# Redesigning a minibinder against a MarR-type protein

An arginine stands out on the target, an HTH marR-type domain-containing protein from Nitrospirota, placing a positive charge at the end of a leucine-rich stretch of helix. The binder modelled against this surface is a 71-residue miniprotein with four helices. All structures and binding outcomes here are computed, and none has been tested by experiment.

Target sequence: MRRVARNGDENRILLVLLLRLVGDFRKILEPLRVTPSQAGVLLYLSHHPDARVTDTATALGVSLATLSRTVTALMHKRWVAKRRAVKDDRVVVLSLTRRGNTLARQIEQRGRPVSATLGERGRRALGMIPKGRRA

Starting binder: SLVEVFKEVIKEKYEKNGLKASEEAAENLARFLAELAGNNPDKREVVKNVLKQISIENLMELPYFFMAFAQ

The two are predicted to dock like this:
């Protein structure tokens, strides 16, 4: 029997949908010339100003070395700045510049319709058609 | 709840790969997956299996985008 079990089909459909989500978010970032890891840092810092590099790496689930390379690229683009913490000038923290903050807002705004649309696509692909709405 | 189940699977996958998931990122992704599944308990195993199959690299990219929606 070449027909796969129903759970196997649903697994593949959902996996493909998640991979398309990743691809669609990358398409949001391409015109902004931002990588996914750069976007993650920008979005994290937009909600966590003055975060330590180590805290940022932990939050994003990446190594410190990986985060440091991403931060270096963001600083070259003038989207992120390092500065000394107000209460302890030996502590270096990350913050968004004005350009970085504007870019983070653009990423958020572009991402909201894509996320909502993917939720509808997911429900349709799994047989859960939203009432009264169409793609 | 589906959200708690998915959050624990996400955290376990990060740990198996030598990483520590942010509580916020795991929660947001778990909530998105539960909503994608229509909050339907019958889809629990489908989502868990997909979380096991997806690469850690692709899984990690999803929370970057969902931080903006979980404000």
């Amino acid at each position: 029997m070449r027909r796969v079990a129903r759970n196997g089909d649903e697994n593949r459909i959902l996996l493909v949908l998640l991979l398309r989500l990743v691809g669609d978010f990358r398409k949001i970032l391409e015109p902004l010339r931002v990588t996914p890891s750069q976007a993650g840092v920008l979005l994290y810092l937009s909600h966590h100003p003055d975060a330590r590099v180590t805290d940022t790496a932990t939050a994003l689930g990446v190594s410190l070395a990986t985060l440091s390379r991403t931060v270096t690229a963001l600083m070259h683009k003038r989207w992120v700045a390092k500065r000394r913490a107000v209460k302890d000038d030996r502590v270096v923290v990350l913050s968004l510049t004005r350009r970085g903050n504007t870019l983070a807002r653009q990423i958020e705004q572009r991402g909201r319709p894509v996320s909502a649309t993917l939720g509808e696509r997911g429900r349709r692909a799994l047989g859960m058609i939203p009432k009264g709405r169409r793609a | 709840s589906l959200v708690e189940v998915f959050k624990e699977v996400i955290k376990e996958k990060y740990e198996k790969n030598g990483l520590k998931a942010s509580e916020e990122a795991a929660e947001n992704l778990a909530r998105f997956l539960a909503e994608l599944a229509g909050n339907n308990p019958d889809k629990r195993e489908v989502v868990k299996n997909v979380l096991k199959q997806i690469s850690i690299e692709n899984l990690m990219e999803l929370p970057y985008f969902f931080m903006a929606f979980a404000q």

The arginine, target R26, starts out paired with binder E61. Binder helices 2 and 3 cover target L14, L15 and L18, while helix 4 sets aromatic side chains around target F25 and P36. Each step makes substitutions in the parent, meaning the best binder so far.

## Step 1: K20->A

Binder K20 lies in a loop and only grazes target G61. With alanine there, predicted binding is about the same, and the parent is kept. A20 makes the same glancing contact, suggesting that the long, charged side chain adds little to the interface.

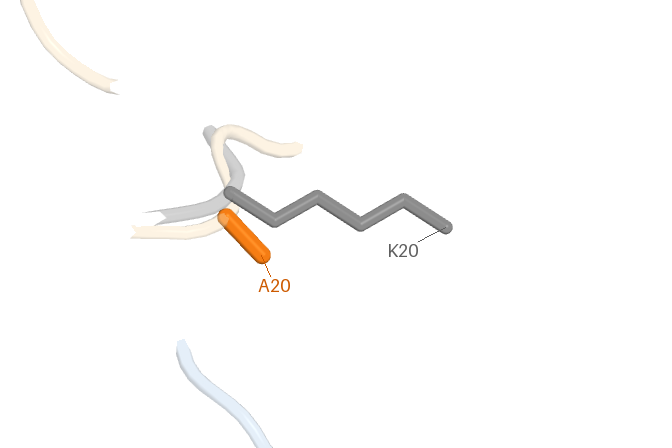
K20->A, with the old binder laid onto the new pose, the old side chain gray and the new one orange; target residues, blue in close-ups, are too distant to appear. Each close-up shows one of several predicted models, with close polar atoms joined by dashes; the discussion ignores those that don't recur across predictions.

## Step 2: V46->R

V46, on binder helix 3, rests against target E10. The modelled interaction gets weaker, so the substitution is dropped. The variant has no reliable placement on the target. Arginine could in principle pair with the glutamate, but it may be too long for a spot that accommodates valine.

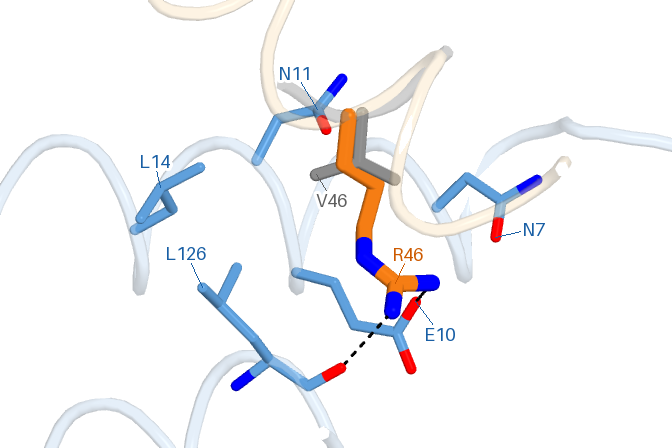
V46->R beside target N7, E10, N11, L14 and L126.

## Step 3: L36->I + A68->I

On binder helix 2, L36 contacts target L14, G119 and G122, and on helix 4, A68 meets target E108. Predicted binding is stronger, and this variant becomes the parent.

I36 brushes a broad patch that includes target L14, L17, L18 and G122, while I68 settles against target L43. Binder F32 also gains target L118, and binder I54 gains target L19. More nonpolar surface at 68 and a different branching at 36 could both improve the fit, but their contributions cannot be separated.

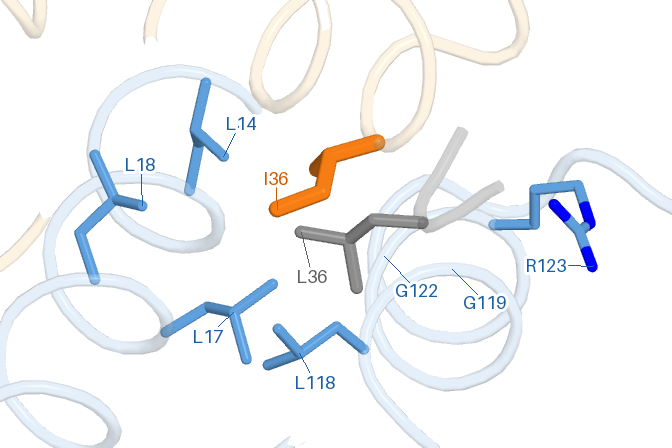
L36->I among target L14, L17, L18, L118, G119, G122 and R123.

## Step 4: L33->I + E61->A

Binder L33, in helix 2, lies against target L18. E61, in helix 4, forms the salt bridge to target R26 and touches target P36. The pair is expected to reduce affinity sharply and is discarded. No trustworthy pose emerges. Alanine cannot keep the salt bridge, which is a plausible cause, though isoleucine at 33 may also disturb the packing.

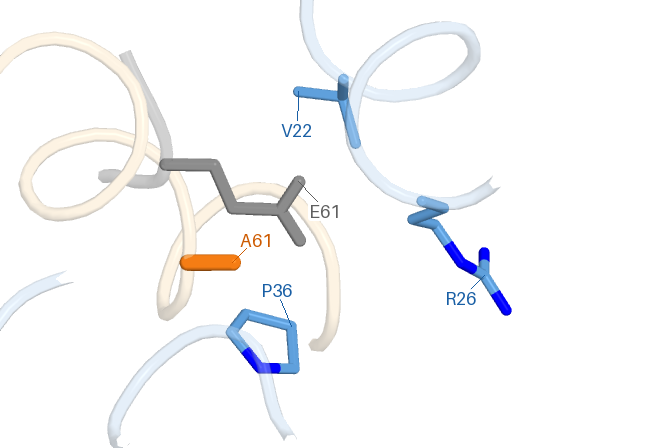
E61->A with target V22, R26 and P36.

## Step 5: K43->R + Q53->Y

Both positions are on binder helix 3, where K43 pairs with target E10 and leans on target M128, and Q53 hydrogen-bonds to target N11. Predicted binding is much weaker, and the parent stands. The new contacts are uncertain. Arginine preserves the positive charge, so the cost may come from its broader tip, from replacing glutamine's amide with a bulky ring, or from both.

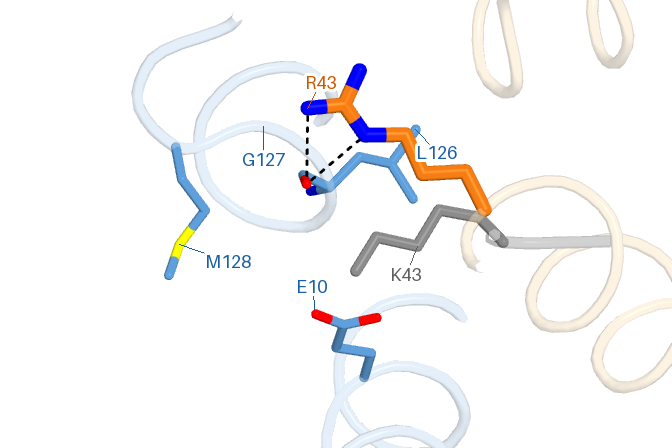
K43->R near target E10, L126, G127 and M128.

## Step 6: Y64->A + M67->W

In binder helix 4, Y64 covers target P36 and S37, and M67 touches target L60. The modelled interaction is essentially unchanged, and neither substitution is carried forward.

A64 only skims target P36 and G40, whereas W67 reaches target L43, Y44 and H48. Binder S22 and Q71 pick up target T58 and H47, respectively, and binder I54 loses target L19. The added ring may compensate for the one removed.

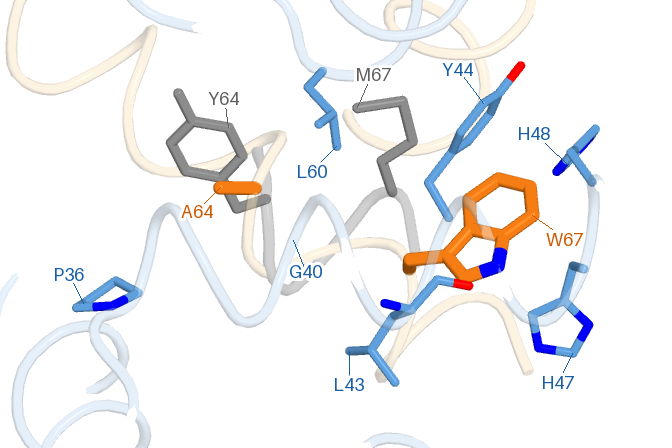
Y64->A + M67->W with target P36, G40, L43, Y44, H47, H48 and L60.

## Step 7: E24->K + K43->V

E24, on binder helix 2, has marginal contact with target T58, while K43 engages target E10 and M128. Together the substitutions make predicted binding far weaker, and they are set aside. The binder cannot be placed with confidence. Valine has neither the reach nor the charge to pair with target E10, although the charge reversal at 24 may contribute.

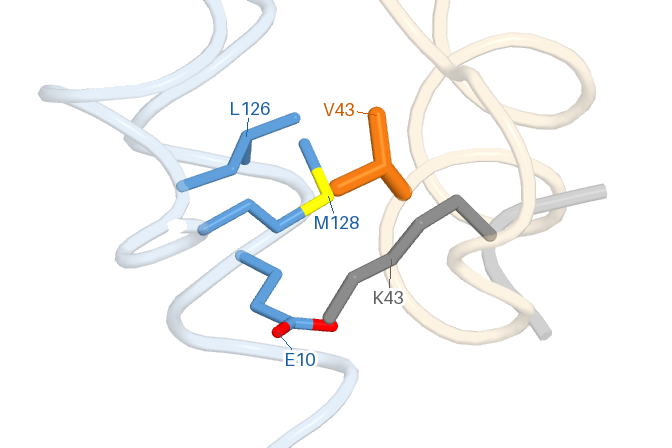
K43->V, with the variant laid onto the parent's pose, near target E10, L126 and M128.

## Step 8: K43->T

Here binder K43, the partner of target E10 and M128, changes alone. The modelled interaction gets much weaker, so lysine stays. Although there is no dependable pose, this substitution is enough by itself to cause a large loss. Threonine is polar but short and neutral, which suggests that the position needs a charge able to reach target E10.

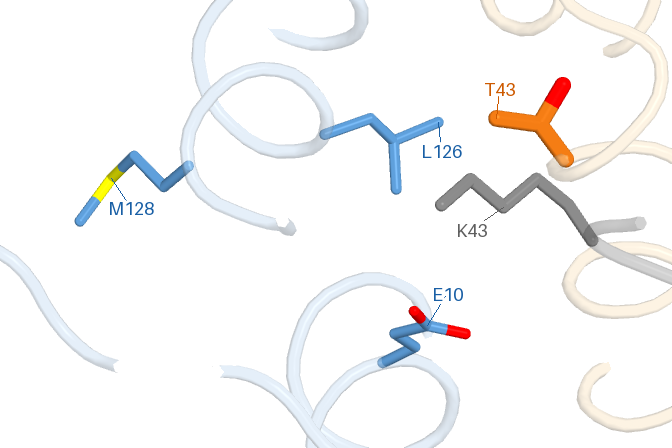
K43->T beside target E10, L126 and M128.

## Step 9: F32->R

The ring of F32, on binder helix 2, sits against target L118. Arginine is expected to reduce affinity greatly and is not retained. The bound arrangement is uncertain, but a charged group would probably lose its surrounding water in this leucine-rich region and get little in return.

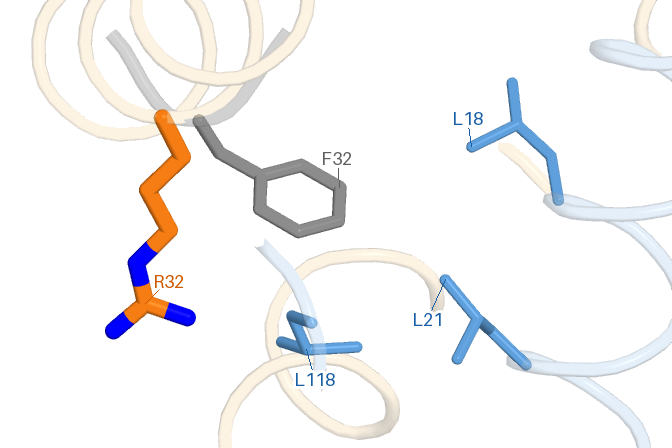
F32->R, with the variant laid onto the parent's pose, among target L18, L21 and L118.

## Step 10: E61->K

Binder E61 bridges to target R26 and contacts target P36. Reversing its charge makes predicted binding weaker, and the parent is unchanged. The model offers no reliable contacts for lysine. The likely reason for the loss is that attraction to the arginine turns into repulsion.

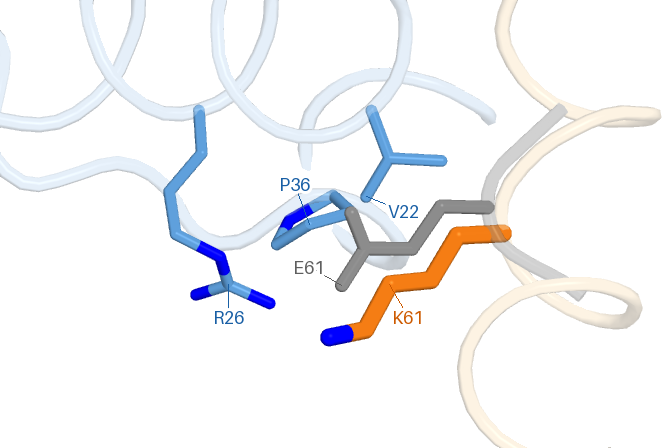
E61->K near target V22, R26 and P36.

## Step 11: D42->K + E61->D

D42, on binder helix 3, has no persistent target contact, while E61 meets target R26 and P36. The modelled interaction gets stronger, and both substitutions enter the parent.

D61 keeps the salt bridge and the proline contact, and K42 finds no steady partner. Binder L62 gains target L18 as binder L33 loses it, and binder F66 gains target L118. The shorter acid may hold the bridge with less flexibility, but an indirect effect of the charge change at 42 cannot be excluded.

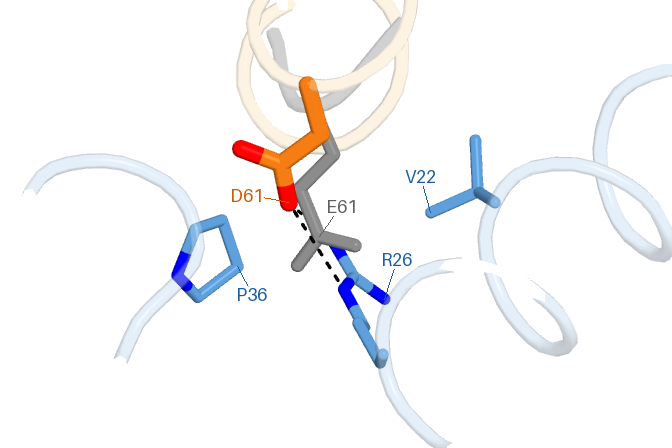
E61->D alongside target V22, R26 and P36.

## Step 12: I36->V + N58->D

Binder I36 now lies against target G122, R123 and L126. N58, in helix 4, contacts target L19 and V22 and hydrogen-bonds to target R26. Predicted binding is weaker, and the pair is not adopted.

V36 only grazes target L14 and L17. D58 keeps target V22 and forms a salt bridge with target R26. Binder I54, L62 and F66 lose contacts with target leucines, though binder L33 regains target L18. Thinner nonpolar packing may outweigh the new bridge, but this step alone cannot assign the loss to either substitution.

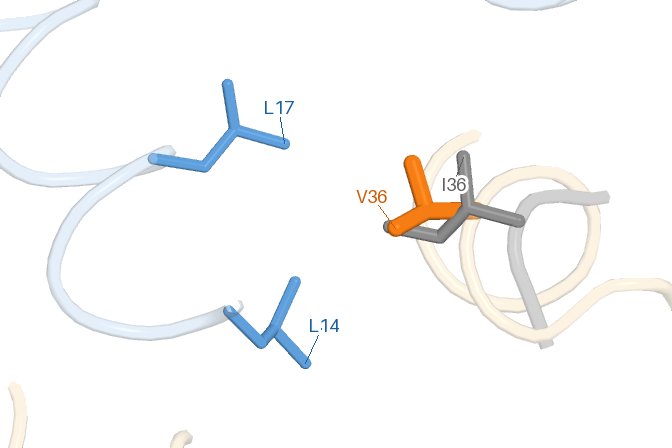
I36->V, with the old binder laid onto the new pose, near target L14 and L17.

## Step 13: I36->K + E57->G

Binder I36 faces target G122, R123 and L126, and E57, in helix 4, lightly touches target R26. These substitutions are expected to reduce affinity severely, so the parent remains. No convincing pose is found. Lysine would bring charge into a largely nonpolar patch near target R123, and glycine could loosen helix 4; either might explain the result.

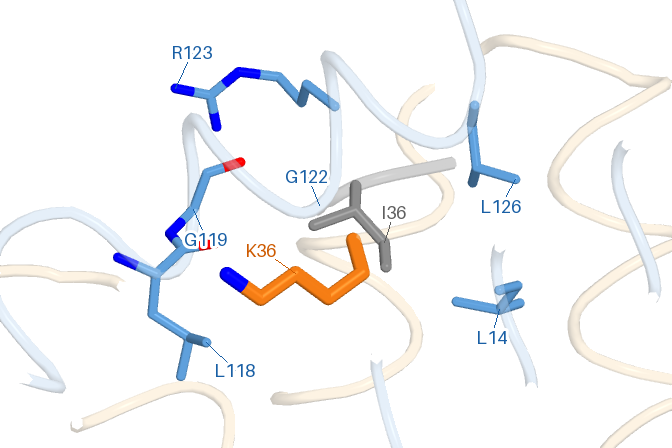
I36->K, with the variant laid onto the parent's pose, among target L14, L118, G122, R123 and L126.

## Step 14: N40->D + V46->L

Binder loop residue N40 just reaches target M128, while V46 fits against target E10 and N11. The modelled interaction gets far weaker, and both changes are dropped. The contacts cannot be read reliably. Leucine may crowd the target helix, or the new aspartate may compete for nearby binder K43.

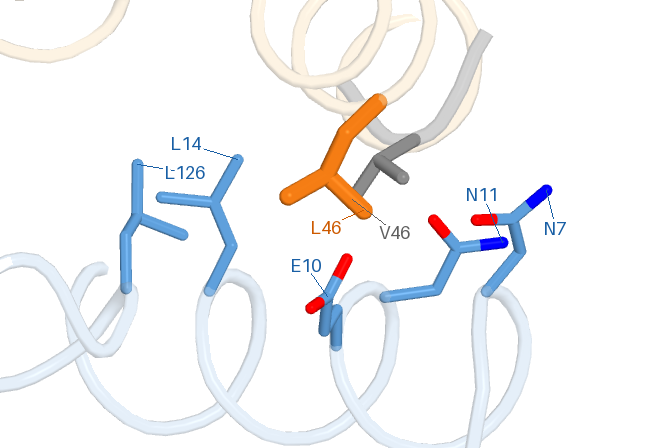
V46->L with target N7, E10, N11, L14 and L126.

## Step 15: V46->N + I54->V

Binder V46 meets target E10 and N11, and I54, in the loop after helix 3, covers target L15, L18 and L19. Predicted binding is much weaker, leaving the parent in place. The variant has no well-defined pose. Both changes plausibly erode nonpolar contact, since asparagine is polar and valine is a carbon smaller than isoleucine.

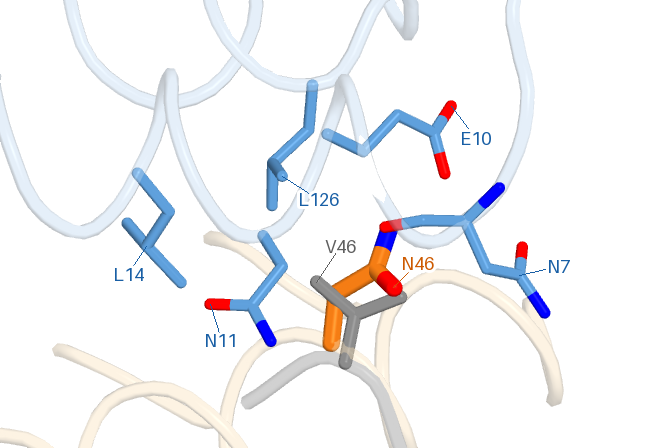
V46->N, with the variant laid onto the parent's pose, beside target N7, E10, N11 and L14.

## Step 16: Y14->L

Y14 belongs to binder helix 1 and makes only faint contact with target G61. With leucine, the modelled interaction gets much weaker, and tyrosine is kept. The pose is unreliable, and so faint a contact does not explain the loss. The ring may instead support the binder's own fold.

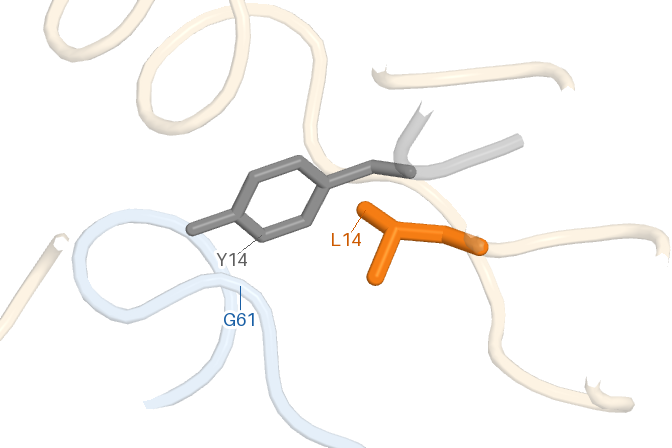
Y14->L near target G61.

## Step 17: N58->D

Binder N58 rests on target L19 and V22 and hydrogen-bonds to target R26. On its own, aspartate is expected to enhance affinity greatly, and the variant becomes the parent.

D58 keeps the nonpolar contacts and turns the hydrogen bond into a salt bridge. The pose shifts, bringing binder N28, F32 and L33 against target I129, L126 and L18, respectively. Binder K43 loses a hydrogen bond to the backbone of target L126, and binder F66 leaves target L118.

Aspartate probably suits the site because it adds a complementary charge with almost no change in size. The step 12 variant differs from this one only by valine at 36, which points to I36->V as the liability there.

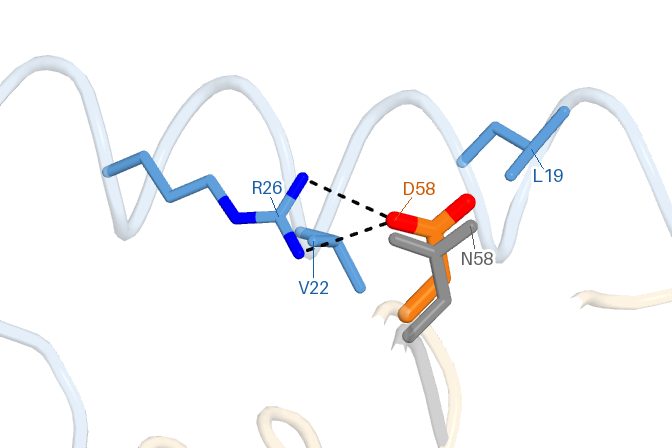
N58->D with target L19, V22 and R26.

## Step 18: A70->F

A70, in the binder's C-terminal tail, touches target K131. Predicted binding is far weaker with phenylalanine, which is not carried forward.

F70 has no lasting target contact, and the binder shifts. Binder S22 leaves target A59 to hydrogen-bond with the backbone of target G61, and binder N28 loses target I129. Binder E24 and Y64 gain target T58 and V62, respectively. The ring may not fit where alanine does, forcing a less favorable arrangement.

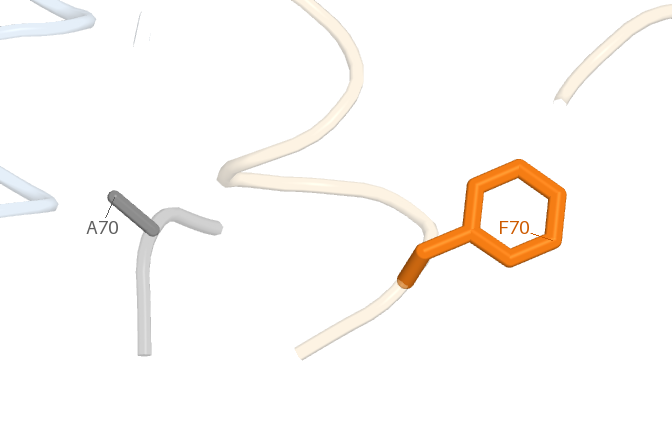
A70->F, with the old binder laid onto the new pose and no target residue near enough to draw.

## Step 19: Y64->W + F69->Y

On binder helix 4, Y64 contacts target F25, P36, S37, G40 and L60, while F69 contacts target R112, S115 and L126. The modelled interaction gets much weaker, and the parent is retained.

W64 keeps only target G40 and L60, and Y69 only target S115. As the pose moves, binder N28 and F32 lose target I129 and L126, and binder E35 switches its salt bridge from target R124 to R123. The larger ring at 64 or the added hydroxyl at 69 may keep helix 4 from seating closely.

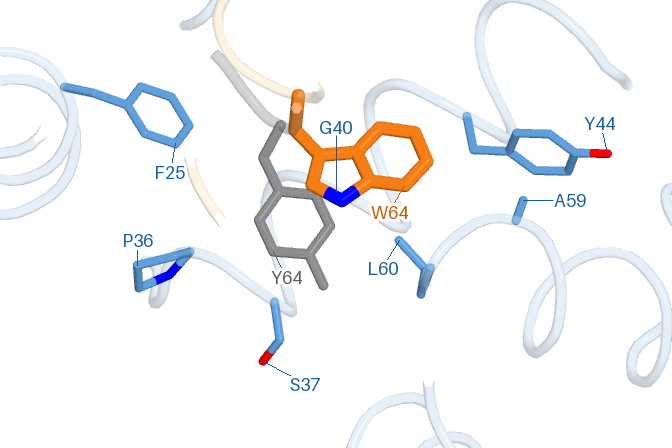
Y64->W among target F25, P36, S37, G40, Y44, A59 and L60.

## The resulting design

The best design comes from step 17 and carries L36->I + D42->K + N58->D + E61->D + A68->I. Its predicted binding is far stronger than the starting binder's, and its interface is modelled with confidence.

Final binder: SLVEVFKEVIKEKYEKNGLKASEEAAENLARFLAEIAGNNPKKREVVKNVLKQISIEDLMDLPYFFMIFAQ

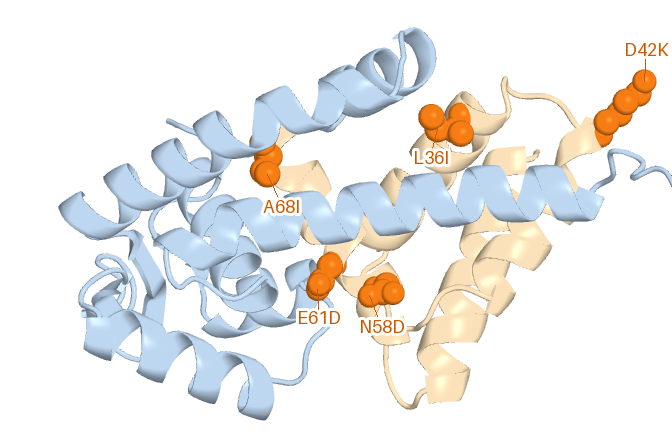
The whole final complex, with the target pale blue, the binder pale orange and side chains that differ from the start as orange spheres.

## What this target wants from a binder

The predictions favor a nonpolar core flanked by complementary charges. Aspartates at binder positions 58 and 61 pair with target R26, with the clearest evidence for aspartate at 58. Across the core, lysine at binder position 43 reaches target E10.

Between them, binder L33, V47, V50, I54 and L62 cover the target's leucine-rich helix. The models prefer compact valine at 46 and isoleucine over valine at 36. Binder aromatics F32, Y64, F65, F66 and F69 extend the interface over target L21, F25, P36 and L126, and binder I68 fits between target F25 and I107. Several of these positions are never varied alone, so their roles rest mainly on modelled contacts.

The predictions disfavor a positive charge at binder position 61, a short neutral residue at 43, and arginine at 32 or 46. They also argue against phenylalanine at 70, enlarging 64 and 69 together, and replacing Y14 with leucine, however peripheral that tyrosine looks.